Nanobody substitutions at a surface of dihydroneopterin triphosphate pyrophosphatase

The nanobody covered a largely helical surface of dihydroneopterin triphosphate pyrophosphatase from Bacillaceae, where nonpolar side chains lay among acidic ones.

Target sequence: MLKYTICFIKLNDEILMLNRQNPPNMGHWNGVGGKIDSGETPKECVIREVKEETGIELYENQAIYKGVTTWLSDGIRHGGMYVFLAELDKNPGLNTPVKMDEGIFDWKFVDWLLDEQNLGSGQLIPRYLPDILMDQQCYEHHFQINDKQVVSYERSVLEHANV

Starting nanobody sequence: QVQLVESGGGLVQAGDSLRLACAASGITFSKYDMGWFRQAPGKEREYIARIFRNGKYAYYADSVKGRYTISRDNAKNTAYLQMNSLKPEDTANYYCAATTTYSIKNTEELYDYWGQGTQVTVSS

In silico complex, binder last:
């Protein structure tokens, strides 16, 4: 059972990104998300966290489950998160960049996020985000991390996703 | 004006391979994802494959996974569809299409530009 969610909120060719003020991922652009509360589904967590952090109200059918990212750090620390995509039809009135409690929010072009020369989103997001944006199939995106560097990436199909 | 021109269609036997090409002009090709669709007689046009604008990510409909490979050459402004192990049910008019939009929905409405199509006929 994974403890976290991440949601990529997309408006046209831009994704709302958060540059976090605190660890983990401090100083990198990441999706909106957080820890799943007791008794909460991953989708309920996404809707709650998006509203709390951005003020954007998502309906359940707007938050599309896209699989999971998982990692094994230094051979001993396991982690992972449920991944969601939310596509918006129009700007919800969120003018960016804007500083809030969690860090700085900014609408970032997908082309910038996927540029292999751009390390602003860390090492994980550029590897799996194309699948999130363009494939209906849900995957597990598994990373092995040694000394803060991704040393392997493996993608597998999730045929019986229960989210 | 924008043109997408498919070529490479024809009549082949079941089990054969065929390679389609889609030559693009009038767009900045490297800024577009390219897709392939097909339309069998009496059926709606169906999505079969899509390749990301940098050529590194490709996606396929279940009906063609493992048999078809989409690729592109941005220096030649051309997308390709390699079709292996062809079956009679693959008989269709094949269309290439171009889009700048990111979406998990691979419907016709996503694509801005379309070719005229090339016929592939697979005999049993």
């Amino acid at each position: 059972m994974l403890k976290y969610t991440i949601c990529f909120i997309k408006l046209n060719d831009e994704i709302l990104m958060l540059n976090r003020q605190n660890p983990p991922n401090m100083g990198h652009w990441n999706g909106v998300g957080g820890k799943i509360d007791s008794g909460e589904t991953p989708k309920e967590c996404v809707i709650r966290e998006v509203k709390e952090e951005t003020g954007i109200e998502l309906y359940e059918n707007q938050a599309i489950y896209k699989g999971v990212t998982t990692w094994l750090s230094d051979g001993i620390r396991h982690g992972g998160m449920y991944v969601f995509l939310a596509e918006l039809d129009k700007n919800p009135g969120l003018n960016t960049p804007v500083k809030m409690d969690e860090g700085i929010f900014d609408w970032k072009f997908v082309d910038w996020l996927l540029d292999e020369q751009n390390l602003g989103s860390g090492q994980l997001i550029p590897r799996y985000l194309p699948d999130i944006l363009m494939d209906q199939q849900c995957y597990e995106h598994h990373f092995q991390i040694n000394d803060k560097q991704v040393v392997s990436y493996e993608r597998s199909v999730l045929e019986h996703a229960n989210v | 004006q924008v043109q997408l021109v498919e070529s490479g269609g024809g009549l082949v036997q079941a089990g054969d391979s065929l390679r389609l090409a889609c030559a693009a002009s009038g767009i900045t090709f490297s800024k577009y994802d390219m897709g392939w669709f097909r339309q069998a007689p009496g059926k709606e046009r169906e999505y079969i494959a899509r390749i990301f604008r940098n050529g590194k990510y490709a996606y396929y409909a279940d009906s063609v996974k493992g048999r078809y490979t989409i690729s592109r050459d941005n220096a030649k402004n051309t997308a390709y569809l390699q079709m292996n192990s062809l079956k009679p049910e693959d008989t269709a008019n094949y269309y290439c299409a171009a889009t700048t939009t990111y979406s998990i929905k691979n419907t016709e409405e996503l694509y801005d530009y379309w070719g005229q199509g090339t016929q592939v006929t697979v005999s049993s």

On the target, this surface included helical residues Val110, Asp111, Leu114, Pro130, Asp131, Leu133 and Met134, loop residues Asp13, Glu116, Asp135 and Gln136, and strand residue Lys10. The nanobody met it through its CDR2 and CDR3 loops. Numbering ran sequentially along each chain, without an antibody scheme.

All structures and binding effects were computed, and only experiments could confirm them. Each candidate was built on and compared with the current lead, initially the starting nanobody.

1. With tyrosine in place of Phe52 and methionine in place of Tyr59, both in CDR2, predicted affinity was far lower. Phe52 had packed against target Leu114 and Met134. Tyr59 had hydrogen-bonded to the target's Asp131 side chain and Pro130 and Asp131 backbone, while resting on Met134 and Asp135. Methionine could not donate those bonds, but the complex could not be modelled reliably and neither substitution could be singled out.

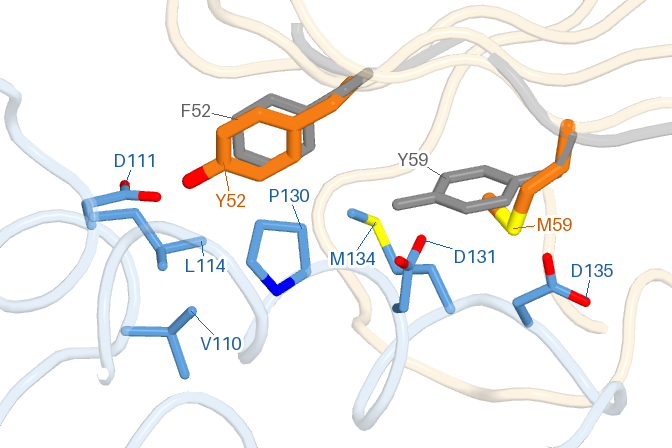
Methionine in place of Tyr59 and tyrosine in place of Phe52 near target Leu114, Asp131 and Met134, with old side chains gray, new ones orange and target residues blue. Only one of the repeated predictions is pictured each time, with dashes for its possible hydrogen bonds; the text goes by what most predictions agree on, which may be fewer bonds.

2. Phenylalanine in place of Tyr57 in CDR2, with valine in place of Ile104 in CDR3, ranked higher and became the current lead. The ring at 57 kept its contact with target Pro130 and added Arg127. Val104 preserved the backbone hydrogen bond to target Leu133 and the packing on Met134 and Asp135, while exchanging packing on Leu133 for Gln136. Either trimmed side chain might have fitted better.

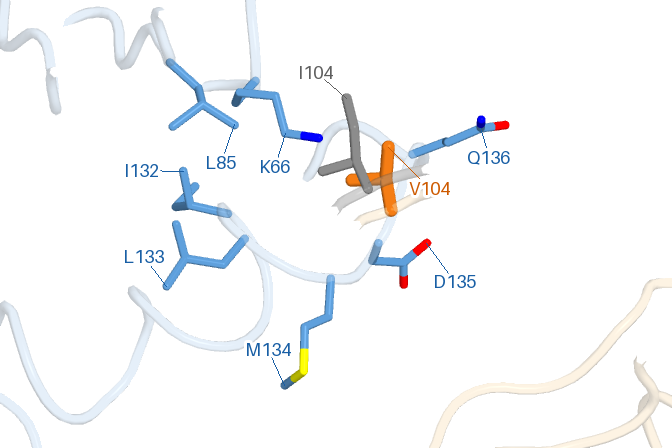
Valine in place of Ile104 beside target Leu133, Met134, Asp135 and Gln136.

3. Serine in place of Asp33 in CDR1, with tyrosine in place of Phe57, scored far below the current lead. Residue 33 only grazed target Met134 in either form. Tyr57 stayed on target Pro130, lost Arg127 and hydrogen-bonded to the Pro126 backbone, while binder Arg50 gained a bond to the Met134 backbone. These contacts did not explain so large a decline.

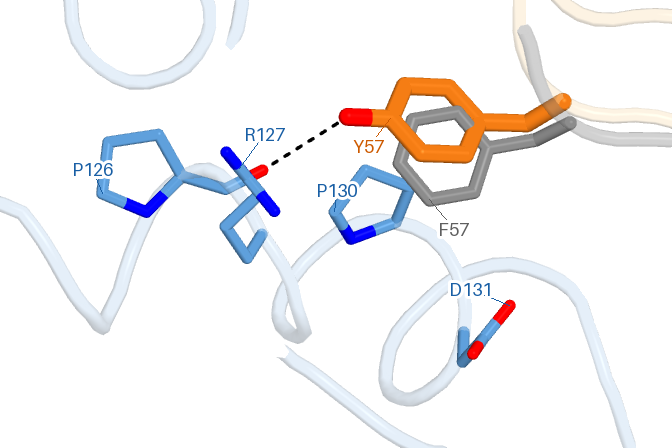
Tyrosine in place of Phe57 near target Pro126, Arg127 and Pro130.

4. Aspartate in place of Ser103 in CDR3 lowered predicted affinity. The serine had only brushed target Leu133 and Met134. The aspartate brought a negative charge close to target Glu87, making repulsion a likely cause.

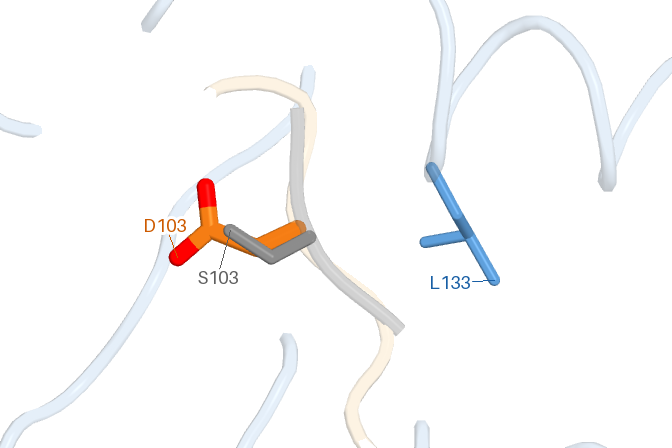
Aspartate in place of Ser103 beside target Leu133.

5. A candidate with leucine in place of Phe52 and alanine in place of Val104 scored above the current lead and replaced it. Leu52 retained target Met134 but released Leu114. Ala104 kept the backbone bond to target Leu133 and packed on Met134 and Asp135, though no longer on Gln136. Binder Tyr102 gained a backbone hydrogen bond to target Asp13 and packed on Leu114 instead of Leu133. Smaller side chains may have let the loops settle more closely, although their separate effects were unknown.

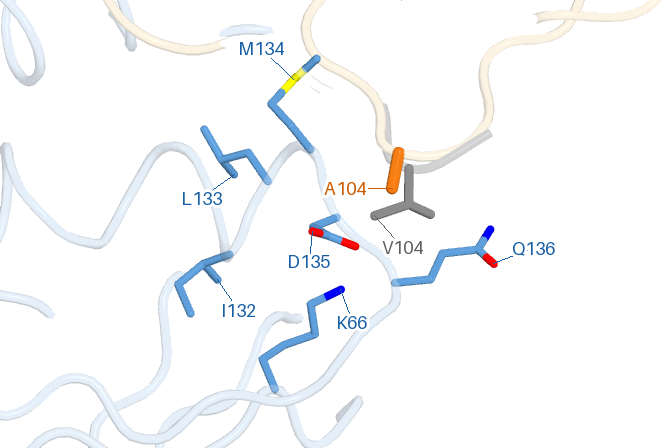
Alanine in place of Val104 beside target Leu133, Met134 and Asp135.

6. Valine in place of Tyr59 and alanine in place of Tyr102 ranked far lower, with no dependable binding geometry. In CDR3, Tyr102 had packed on target Val110, Leu114 and Met134, hydrogen-bonded to Asp111, and made backbone bonds to Lys10 and Asp13. Both tyrosines had paired a broad ring with a hydroxyl suited to a nearby aspartate, which neither replacement could offer.

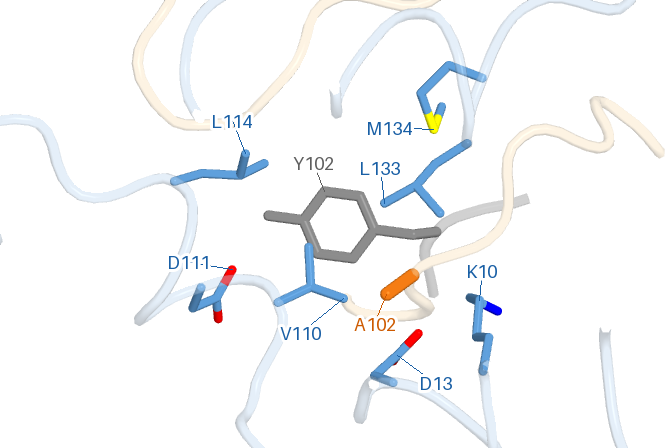
Alanine in place of Tyr102, overlaid on the earlier design's pose, near target Val110, Asp111, Leu114 and Met134.

7. Predicted affinity was much lower with histidine in place of Lys56 in CDR2 and valine in place of Tyr102. The binder's placement became uncertain. Lys56 had formed a salt bridge with target Glu116, which the shorter, mostly neutral histidine would struggle to maintain. Valine lacked the reach and hydroxyl that Tyr102 had used at target Asp111. Either loss could have contributed.

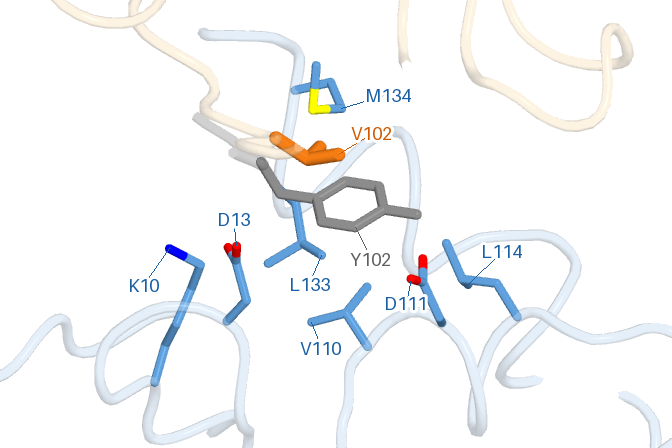
Valine in place of Tyr102, overlaid on the earlier design's pose, near target Val110, Asp111 and Leu114.

8. Tyrosine in place of Phe57, with isoleucine in place of Ala104, scored well below the current lead. Both rings packed on target Pro130, and the added hydroxyl found no target partner. Ile104 kept the backbone bond to target Leu133 but packed on Gln136 instead of Met134 and Asp135. The larger side chain may have fitted less well, although it was not tested alone.

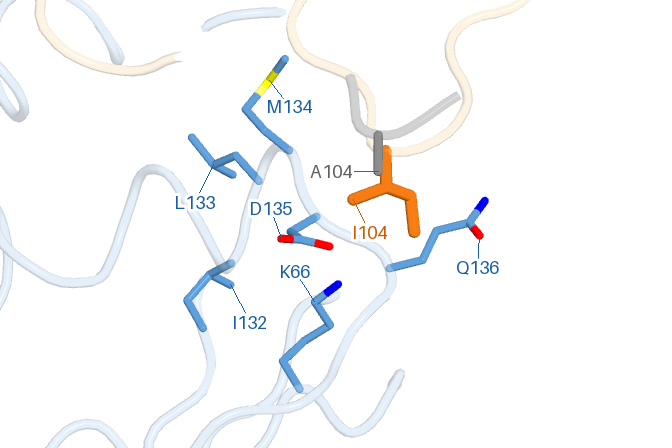
Isoleucine in place of Ala104 beside target Leu133, Met134, Asp135 and Gln136.

9. Aspartate in place of Thr101 in CDR3 ranked far lower on its own. Thr101 had made only glancing contact with target Asp13. Repulsion between the two aspartates was a plausible cause, but no reliable complex emerged to show it.

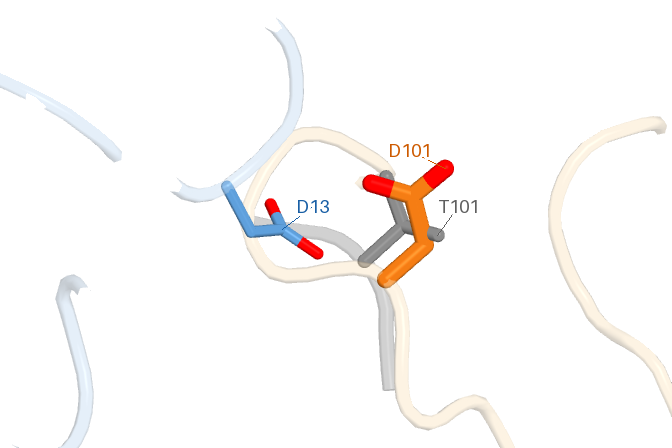
Aspartate in place of Thr101, overlaid on the earlier design's pose, near target Asp13.

10. With tyrosine in place of Leu52 and isoleucine in place of Thr100 in CDR3, predicted affinity was sharply lower. Tyr52 kept target Met134, added Leu114 and hydrogen-bonded to Asp111, and binder Ala104 reached Gln136. Ile100 lost the threonine's faint contact with target Asp13. Meanwhile, binder Tyr102 lost its bond to Asp13 and its packing on Leu114 and Met134, suggesting that the new contacts came at its expense.

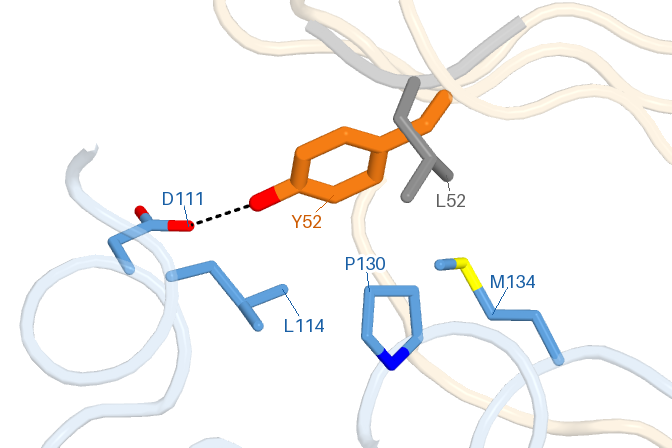
Tyrosine in place of Leu52 near target Asp111, Leu114 and Met134.

11. Isoleucine in place of Leu52 and phenylalanine in place of Tyr59 ranked lower. Ile52 only skimmed target Leu114 and Met134, whereas leucine had packed on Met134. Phe59 covered target Pro130, Asp131, Met134 and Asp135 but made none of the tyrosine's hydrogen bonds. The missing hydroxyl, the looser packing at 52, or both probably accounted for the decline.

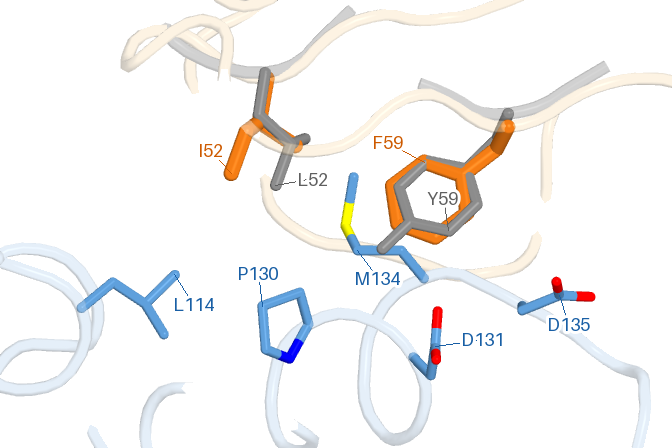
Phenylalanine in place of Tyr59 and isoleucine in place of Leu52 near target Pro130, Asp131 and Met134.

12. Glycine in place of both Ser103 and Ala104 scored far below the current lead, leaving the binder without a credible placement. Ser103 had touched the target lightly, while Ala104 had bonded to the target's Leu133 backbone and packed on Met134 and Asp135. Consecutive glycines removed the packing methyl group and may have made CDR3 too flexible.

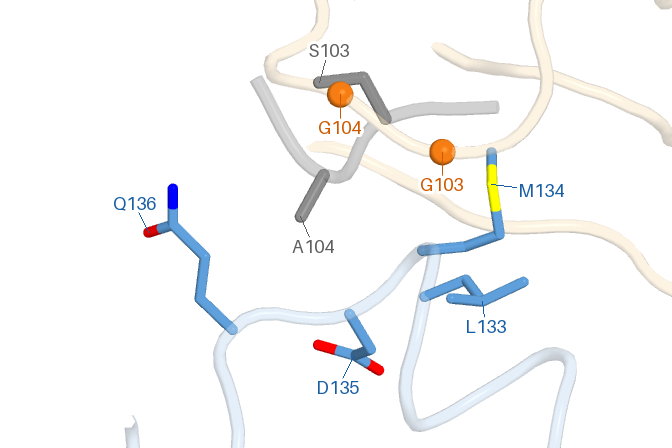
Glycine in place of Ala104 and Ser103, overlaid on the earlier design's pose, beside target Leu133, Met134 and Asp135.

13. Asparagine in place of Leu52, with isoleucine in place of Ala104, gave lower predicted affinity. Polar Asn52 gave up most of the leucine's contact with nonpolar target Met134. Ile104 retained the alanine's contacts and added packing on target Leu133 and Gln136, so broader contact there did not ensure a better rank.

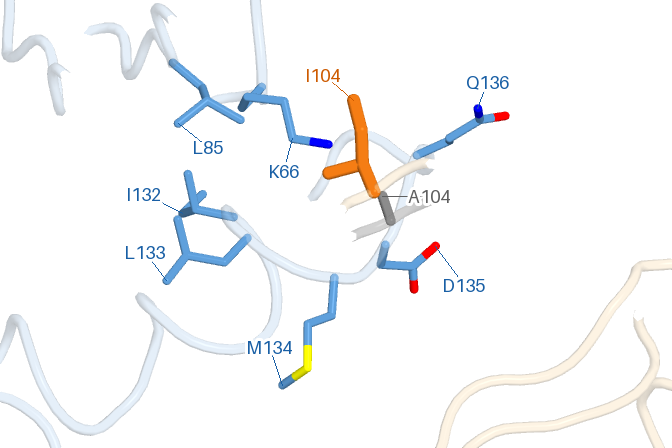
Isoleucine in place of Ala104 among target Leu133, Met134, Asp135 and Gln136.

14. Asparagine in place of Asp33 ranked higher and became the current lead. The aspartate had grazed target Met134, and the asparagine had no persistent target contact, so the benefit was probably indirect. Binder Arg50 gained a hydrogen bond to the target's Met134 backbone, while Tyr102 regained packing on Leu133 and lost its bond to Asp13. Removing a negative charge may have freed Arg50 or eased repulsion from the acidic surface. Charge removal was no guarantee, however, since candidate 3 had also lost this charge and gained the Arg50 bond.

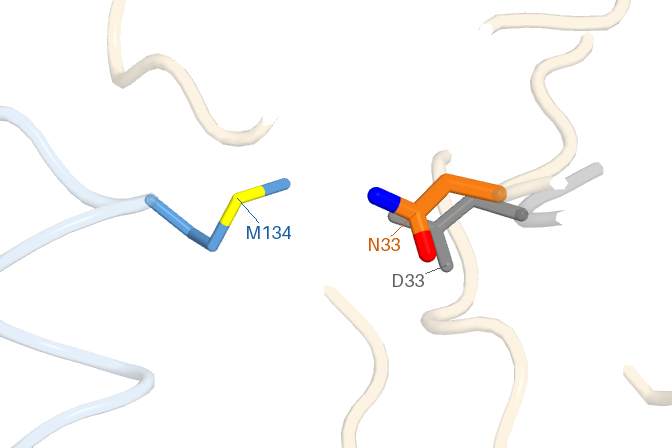
Asparagine in place of Asp33 near target Met134.

15. Histidine in place of Arg53 in CDR2 and proline in place of Tyr59 scored far below the current lead, and no trustworthy complex was obtained. Arg53 had packed against target Asp111 and formed a salt bridge that histidine was unlikely to preserve. Proline could not reproduce the tyrosine's bonds to target Pro130 and Asp131, and may also have distorted the binder's backbone.

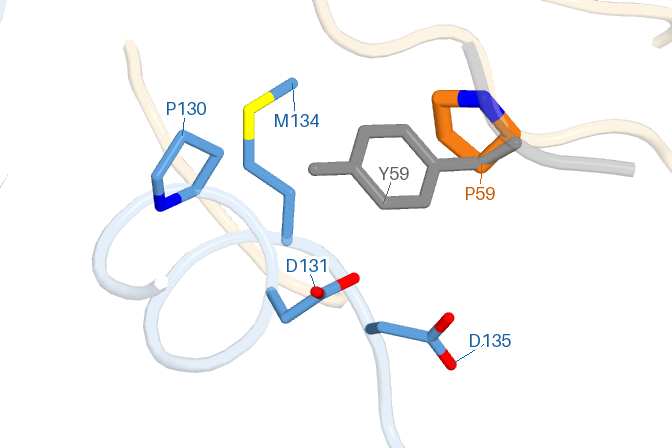
Proline in place of Tyr59, overlaid on the earlier design's pose, near target Pro130, Asp131, Met134 and Asp135.

Candidate 14 was the best design overall, carrying Asn33, Leu52, Phe57 and Ala104. Its interface was modelled with confidence, and its predicted affinity was far higher than that of the starting nanobody.

Final nanobody sequence: QVQLVESGGGLVQAGDSLRLACAASGITFSKYNMGWFRQAPGKEREYIARILRNGKFAYYADSVKGRYTISRDNAKNTAYLQMNSLKPEDTANYYCAATTTYSAKNTEELYDYWGQGTQVTVSS

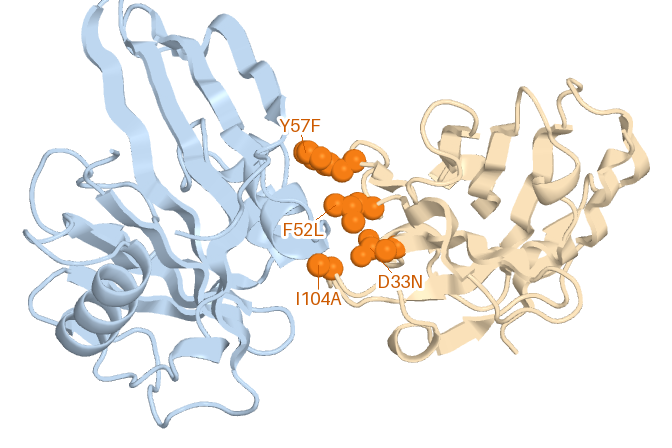
The final complex, with the target pale blue, the binder pale orange and side chains that differ from the start shown as orange spheres.

The predictions favored a binder that surrounded target Met134 and paired with the acidic residues nearby. Binder Tyr59 and Tyr102 supplied rings for packing and hydroxyls for target Asp131 and Asp111, respectively. Positively charged binder Arg53 and Lys56 met target Asp111 and Glu116, and Arg50 bonded to the Met134 backbone. Every candidate that replaced Tyr59, Tyr102, Arg53 or Lys56 ranked lower, although each carried two substitutions.

Elsewhere on the binder, the favored combination was leucine at 52 against target Met134, phenylalanine at 57 on Pro130, and a small alanine at 104 with its backbone bonded to Leu133. Single substitutions supported asparagine over aspartate at 33 and argued against aspartate at 101 or 103. Paired substitutions gave less direct grounds for avoiding polar residues at 52, a return to tyrosine at 57 or isoleucine at 104, and consecutive glycines at 103 and 104.